A helical minibinder against a plasmid pRiA4b ORF-3 family protein

The binder covers a surface of loops, strand and a short stretch of helix, where acidic side chains lie among exposed hydrophobic ones. The target is a plasmid pRiA4b ORF-3 family protein from Actinomycetospora, possibly a single domain of it.

Target sequence: MRKKARRTTRTTRIHLVGLALNGVEPPVTRSLELAADTDLEDLHLVLQAAMGWSNSHLHEFEVGGVTYGEPEGDEMEDEAGVRLSSLVEVGGTLTYTYDYGDLWGHTLTVLALSEPEPGVTYPRLVSAAGACPPEDCGGPMGYADLLAALRDPDDASHDEVVDWLGADFDPADPQREQLEQALAAQAWTPLGS

Starting binder, 63 residues: MTYKEFFKAYREFKARMQAAFAKNRAEGLTDEEYKQAKKMGADWRARVPKLLEEAREEARRRR

A model of the two together, with the target as the first chain:
Amino acid sequence: MRKKARRTTRTTRIHLVGLALNGVEPPVTRSLELAADTDLEDLHLVLQAAMGWSNSHLHEFEVGGVTYGEPEGDEMEDEAGVRLSSLVEVGGTLTYTYDYGDLWGHTLTVLALSEPEPGVTYPRLVSAAGACPPEDCGGPMGYADLLAALRDPDDASHDEVVDWLGADFDPADPQREQLEQALAAQAWTPLGS
Amino acid sequence: MTYKEFFKAYREFKARMQAAFAKNRAEGLTDEEYKQAKKMGADWRARVPKLLEEAREEARRRR
């Protein structure tokens, strides 16, 4: 399906977006409905909330060989005012990297475009699987080690990991209610923009 | 280090880590390869704050 911005422009259309955290097991995924005219600056905040990140590190988007973010010198385009709908058609992807040290890579896929549903608050979390990894755990490989230590009481780091995550940390549980609560801070009215 | 140099180093680091992770997923890394990839990641993480501060200072001198 193609975007029809000029002839069918309303307040906004809605993207269904799939989000996958790269290189993590069990898989961490989300799907969201969000305004098609969401700019990358706002998209960053939506992704942080939908994932469960705390926005304590730098980030970047990449699409078509172009990098967007908060400008650090002249090495990337400014993300402010750049609309997701201007960069990616339905079926297209972009990359979102959070934390230049830990390298949390995410693949975003624009899955569909639809009309806003009356009475629905956006962004809306449609599905969630997998817990967000803890901040500063050393990226995908560090997280794998952390989980292995959590599951092995004889691991030298086991007690420290239990103190950090809690003995009941479940890497398969996205804690969806917490994600929805964080997303509520990003909410907007579909017909009043 | 300038922002240009930092981001060049970052892109090189990112490509190497992505390649290591892809190999691990597809065929597994040897213990030595896994240890080496972890050390590369840890070394980079330790350097990032200083390298960014150097780039920020250099950008201020150019204003």

The binder's first helix lies against target Glu60, Glu72, Glu75, Tyr100 and Leu103, while its second reaches Tyr100, Asp102, Met141 and Asp145. All structures and binding outcomes here are computed, not measured. Each variant is built on and compared with the template, the best design so far.

The binder bearing Tyr10Gly+Trp44Leu is predicted to stick to the target far worse than the template. Binder Tyr10 hydrogen-bonds to target Glu60 and rests against Tyr100 and Leu103, while binder Trp44 hydrogen-bonds to the target's Tyr100 backbone. With both replaced, no reliable pose emerges, and the blame cannot be divided.

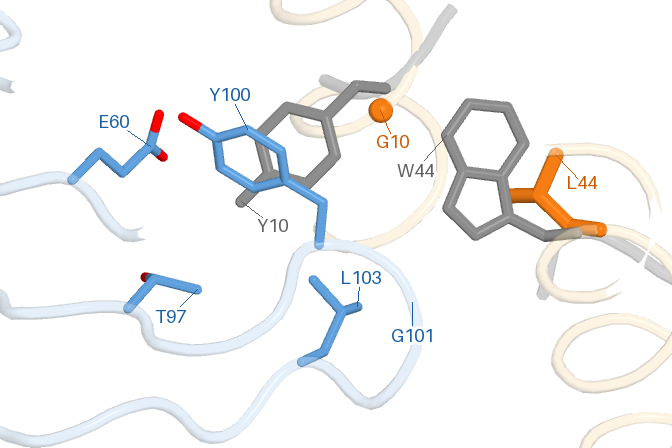
Tyr10Gly+Trp44Leu laid onto the earlier pose near target Glu60, Tyr100 and Leu103, with old side chains gray, new ones orange and target residues blue. Throughout, dashed lines are the polar contacts of just the one model drawn; the description keeps to bonds found in a majority of the models.

Tyr3Leu+Phe7Tyr is computed to be strongly stabilizing for binding. Binder Leu3 still touches target Glu72 but gives up tyrosine's hydrogen bond to it. Binder Tyr7 now supplies one, keeping phenylalanine's packing against target Glu72, Glu75, Met76 and Tyr100, and binder Arg56 gains a salt bridge to Glu72. This carboxylate may be better served by its new partners, though neither mutation is tested alone. The pair enters the template.

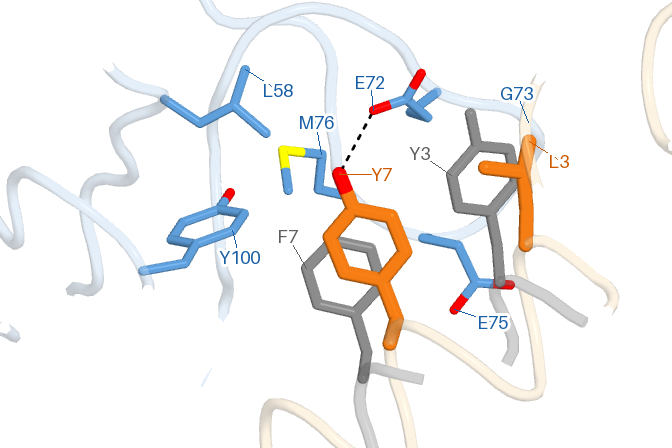
Tyr3Leu+Phe7Tyr near target Glu72, Glu75, Met76 and Tyr100.

The predicted interaction between the target and the Met17Phe+Arg56Met variant suffers badly. The pose shifts, and binder residue 17 trades target Leu103 for Met141. Binder Met56 touches target Glu72 but cannot form a salt bridge, and the links from binder Tyr7 to Glu72 and binder Arg11 to target Glu75 also vanish. Added bulk, lost charge or both could be responsible.

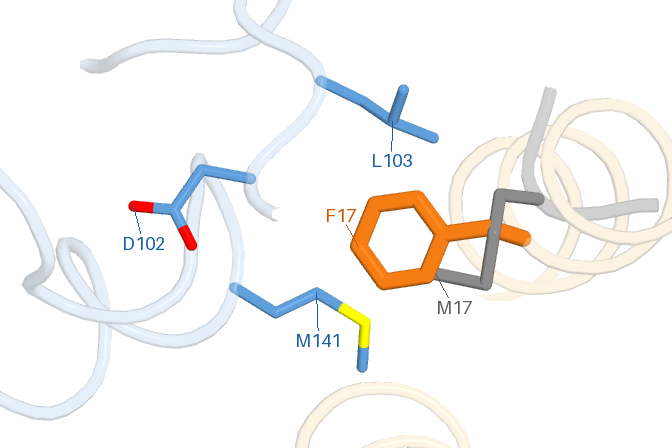
Met17Phe near target Asp102, Leu103 and Met141.

Lys4Arg+Trp44Tyr yields a much looser binder in the prediction. Binder Arg4 lies more fully against target Glu75, and binder Phe6 and Phe13 pick up contacts, but Tyr44 only grazes target Tyr100. The lost tryptophan hydrogen bond to that backbone is a plausible cause.

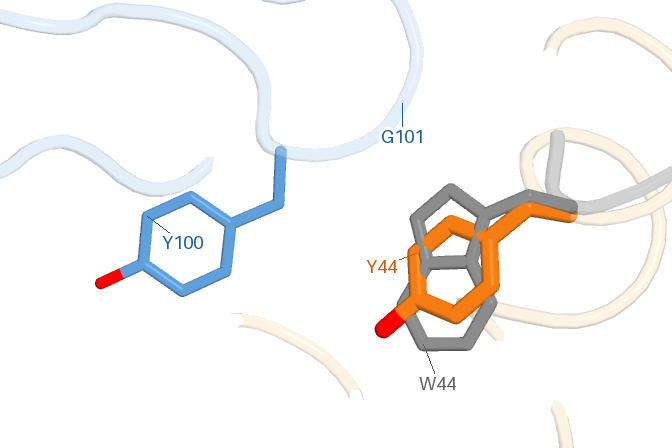
Trp44Tyr near target Tyr100 and Gly101.

The Lys14Met variant is expected to bind far worse. Methionine keeps lysine's packing on target Leu103, but has no amino group for the salt bridge to Glu60 or the hydrogen bond to Thr97. Binder Tyr10 also loses its bond to target Glu60, suggesting that the lysine organizes a small polar network.

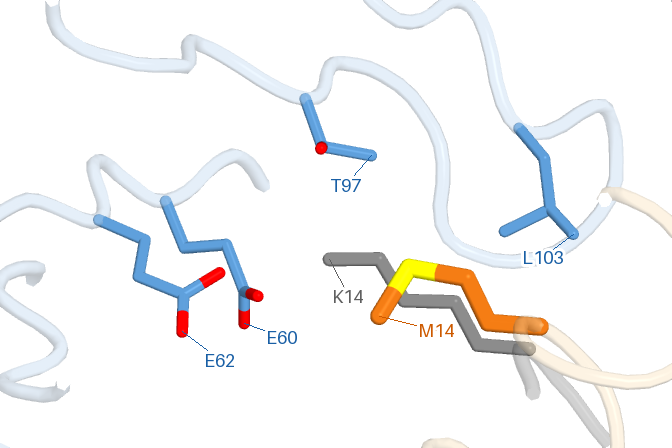
Lys14Met near target Glu60, Thr97 and Leu103.

The modelled interface for Tyr7Trp+Tyr10Asn is about as good as the template's. The binder, however, docks differently: its Trp7 lies among target Leu146, Val161 and Trp164, and its Asn10 hydrogen-bonds to the target's Asp136 backbone. The tie therefore does not show that the original site tolerates these mutations, and the template stays.

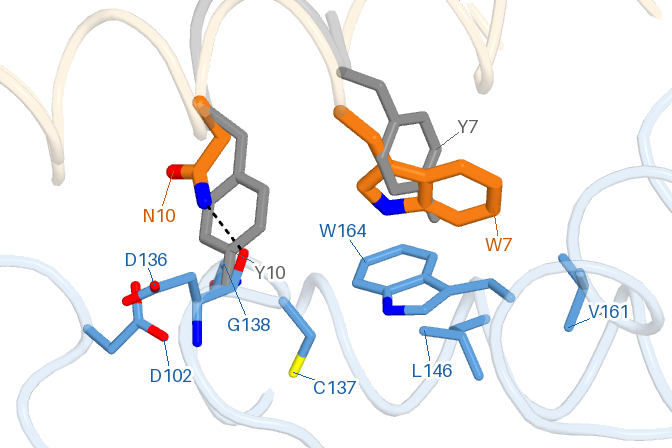
Tyr7Trp+Tyr10Asn near target Asp136, Leu146, Val161 and Trp164, with the old binder laid onto the new pose.

The binder bearing Trp44Leu alone is predicted to hold the target far less well. Leucine has no side-chain hydrogen-bond donor and scarcely reaches target Tyr100. Together with the tyrosine result, this suggests that the backbone there needs a donor placed as tryptophan's ring places it.

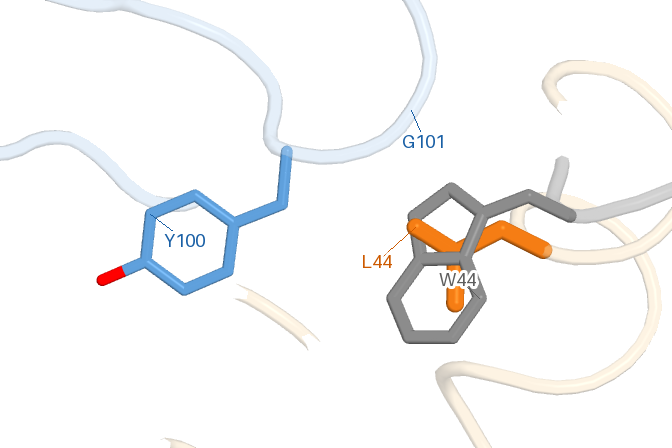
Trp44Leu near target Tyr100 and Gly101.

Tyr7Gly is computed to be roughly neutral for binding. Glycine keeps none of tyrosine's contacts with target Glu72, Glu75, Met76 and Tyr100, and the binder adopts another pose. The ring may help define the original arrangement, although local contacts do not explain the tie. The template is kept.

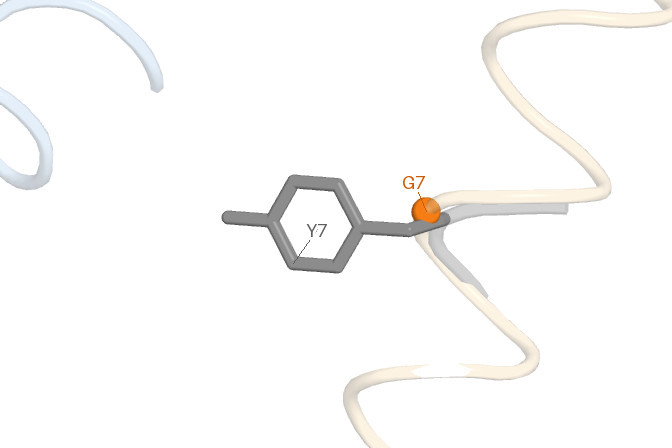
Tyr7Gly with the old binder laid onto the new pose and no target residue close enough to draw.

The modelled interaction of the Phe6Ile variant suffers greatly. Binder Phe6 only brushes target Tyr100, and isoleucine makes no lasting contact, which hardly explains so large a drop. Neighboring Tyr7 loses its hydrogen bond to target Glu72, so the phenylalanine may help position the helix.

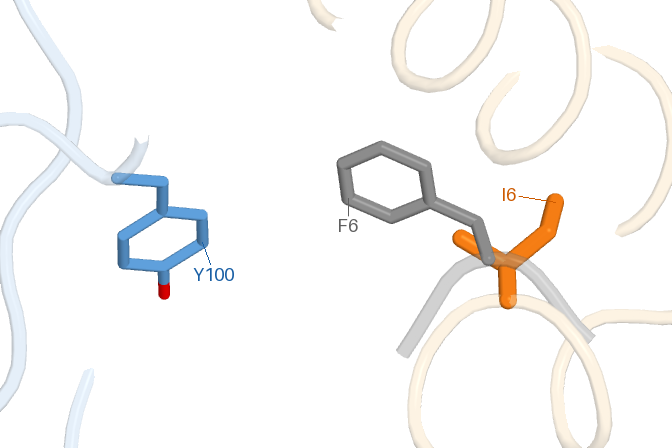
Phe6Ile near target Tyr100.

Lys38Gln yields a binder predicted to match the template. Glutamine still lies against target Met141 and replaces the salt bridge to Asp145 with a hydrogen bond. A neutral donor apparently suffices here, but the mutation is not carried forward.

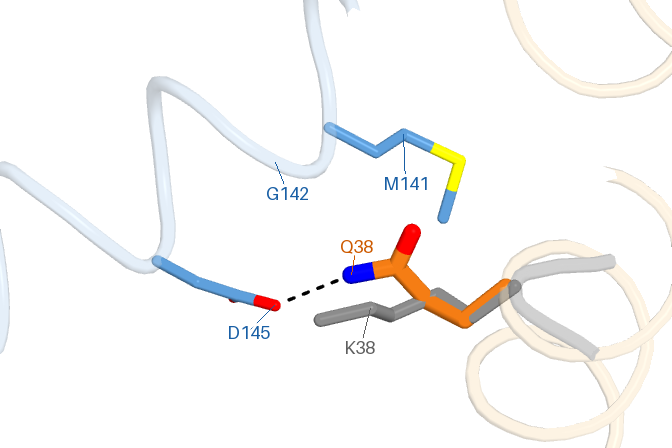
Lys38Gln near target Met141 and Asp145.

The Arg45Asn variant is expected to bind worse. Arginine forms a salt bridge with target Asp102 and extends to the Gly138 backbone. Asparagine keeps contact with target Gly101 and hydrogen-bonds to Asp102, but lacks the charge and the reach, either of which may matter.

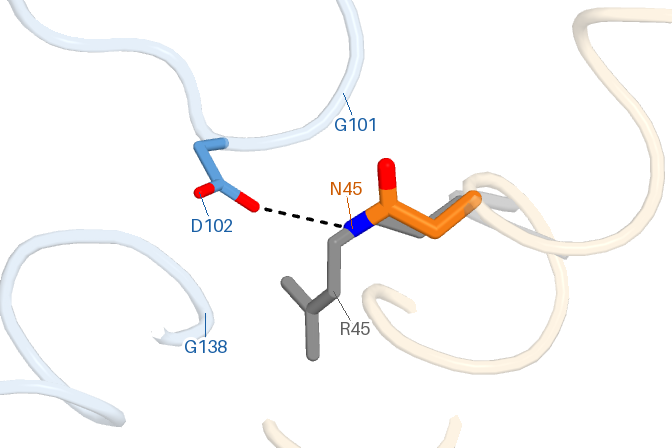
Arg45Asn near target Gly101, Asp102 and Gly138.

The computed interface for Leu3Tyr+Tyr10Leu is about level with the template's. Again the pose is different: binder Tyr3 hydrogen-bonds to target Asp145, and binder Leu10 rests on target Cys137 and Gly138. This says little about how leucine would fit beside target Glu60, and the template stays.

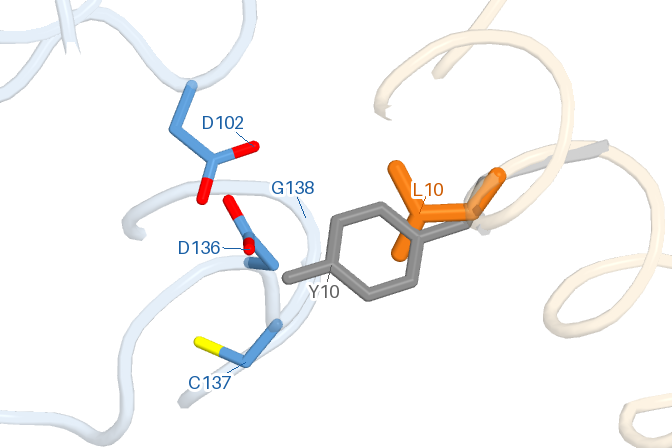
Tyr10Leu near target Cys137 and Gly138, with the old binder laid onto the new pose.

The binder bearing Arg11Lys is predicted to stick less well. The charge is unchanged, yet the salt bridge to target Glu75 disappears, as does the bond from binder Tyr7 to target Glu72. Arginine's longer reach and broad guanidinium group probably suit this loop better.

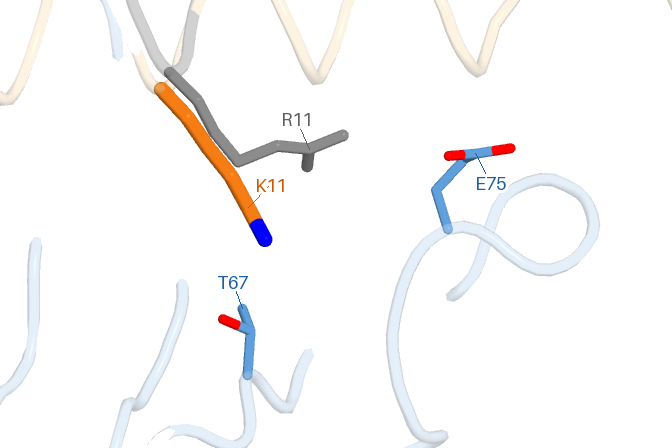
Arg11Lys near target Thr67 and Glu75.

Val48Leu is computed to be stabilizing for binding. Binder Val48 makes no steady contact, whereas leucine, one carbon longer, reaches target Tyr100. It probably adds hydrophobic packing around a ring already flanked by binder Tyr7 and Tyr10. Leu48 joins the template.

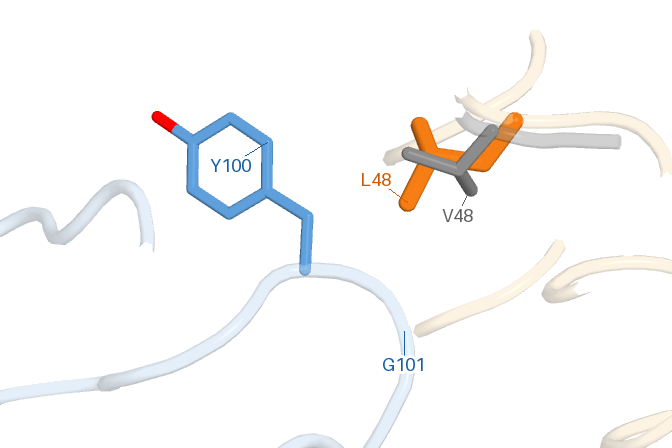
Val48Leu near target Tyr100 and Gly101.

The predicted interaction of the Lys8Glu+Tyr10His variant suffers severely. Binder His10 retains the hydrogen bond to target Glu60 and contact with Tyr100, but loses Leu103 as the pose shifts. Binder residue 8 has no steady contact in either form, though a charge reversal near an acidic surface could contribute.

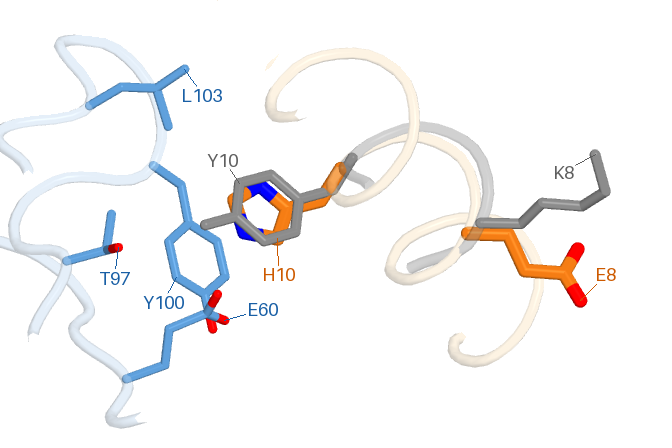
Lys8Glu+Tyr10His near target Glu60, Tyr100 and Leu103.

Tyr10Thr+Lys14Arg yields a far looser binder in the model. Binder Thr10 touches target Tyr100 but reaches neither Glu60 nor Leu103. Binder Arg14 preserves the salt bridge to target Glu60 while losing Thr97. Either loss could outweigh the packing gained elsewhere by binder Lys4 and Leu52.

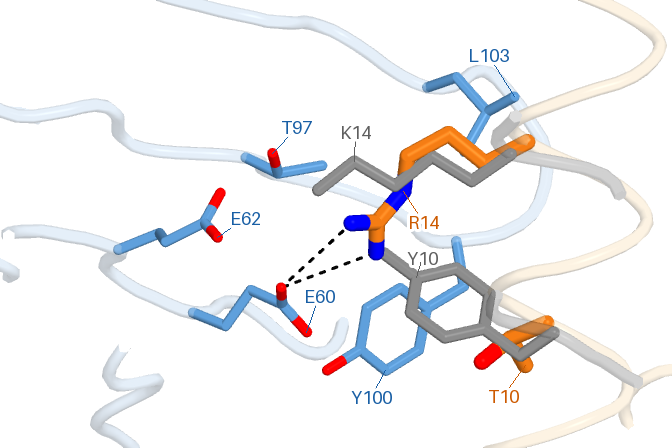
Tyr10Thr+Lys14Arg near target Glu60, Thr97, Tyr100 and Leu103.

The Tyr10Arg variant is expected to bind much worse. Arginine forms a salt bridge with target Glu60 and touches Tyr100, but contact with Leu103 is lost. As with histidine, satisfying the carboxylate seems insufficient: in this pose, tyrosine is the only residue tried that engages all three.

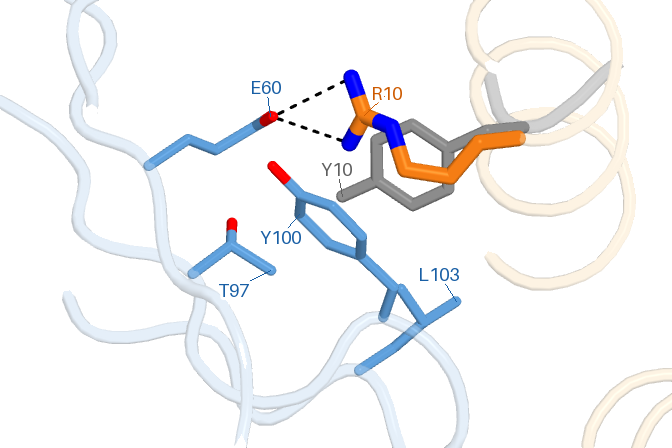
Tyr10Arg near target Glu60, Tyr100 and Leu103.

The predicted interface for Leu29Arg is worse than the template's. Leucine, in the binder's loop, makes only glancing contact with target Met141, and arginine makes no steady one. Binder Tyr34 also loses its hydrogen bond to that methionine's backbone, so the leucine may help hold this end of the binder in shape.

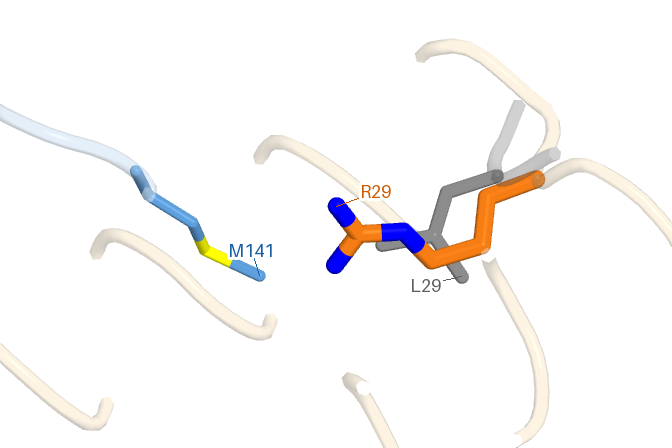
Leu29Arg near target Met141.

The best design carries Tyr3Leu+Phe7Tyr+Val48Leu. It is predicted to bind far better than the starting binder, with a confidently modelled interface.

Final sequence: MTLKEFYKAYREFKARMQAAFAKNRAEGLTDEEYKQAKKMGADWRARLPKLLEEAREEARRRR

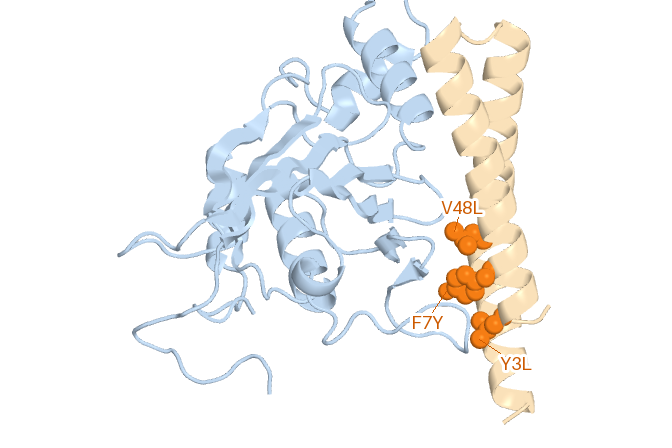
The final complex, with the target pale blue, the binder pale orange and side chains that differ from the start as orange spheres.

The predictions favor a binder that surrounds target Tyr100 and Leu103 with hydrophobic packing and supplies well-placed partners for the nearby carboxylates. At the center, that means binder Tyr10 spanning target Glu60, Tyr100 and Leu103, Lys14 linking Glu60 and Thr97, Trp44 bonding to the Tyr100 backbone, and Leu48 reaching its side chain. Toward target Glu72 and Glu75, they favor binder Tyr7 paired with Leu3, arginine at 11 and, less certainly, at 56. On the other side, binder Arg45 suits target Asp102 and Gly138, while either lysine or glutamine at binder position 38 serves target Asp145.

The predictions disfavor shortening the contacting arginines, removing the charge at binder position 14, and replacing Tyr10 or Trp44 in this pose. They also caution against treating lightly contacting residues such as binder Phe6 and Leu29 as free to change, or reading a tie in a different pose as tolerance at the original site.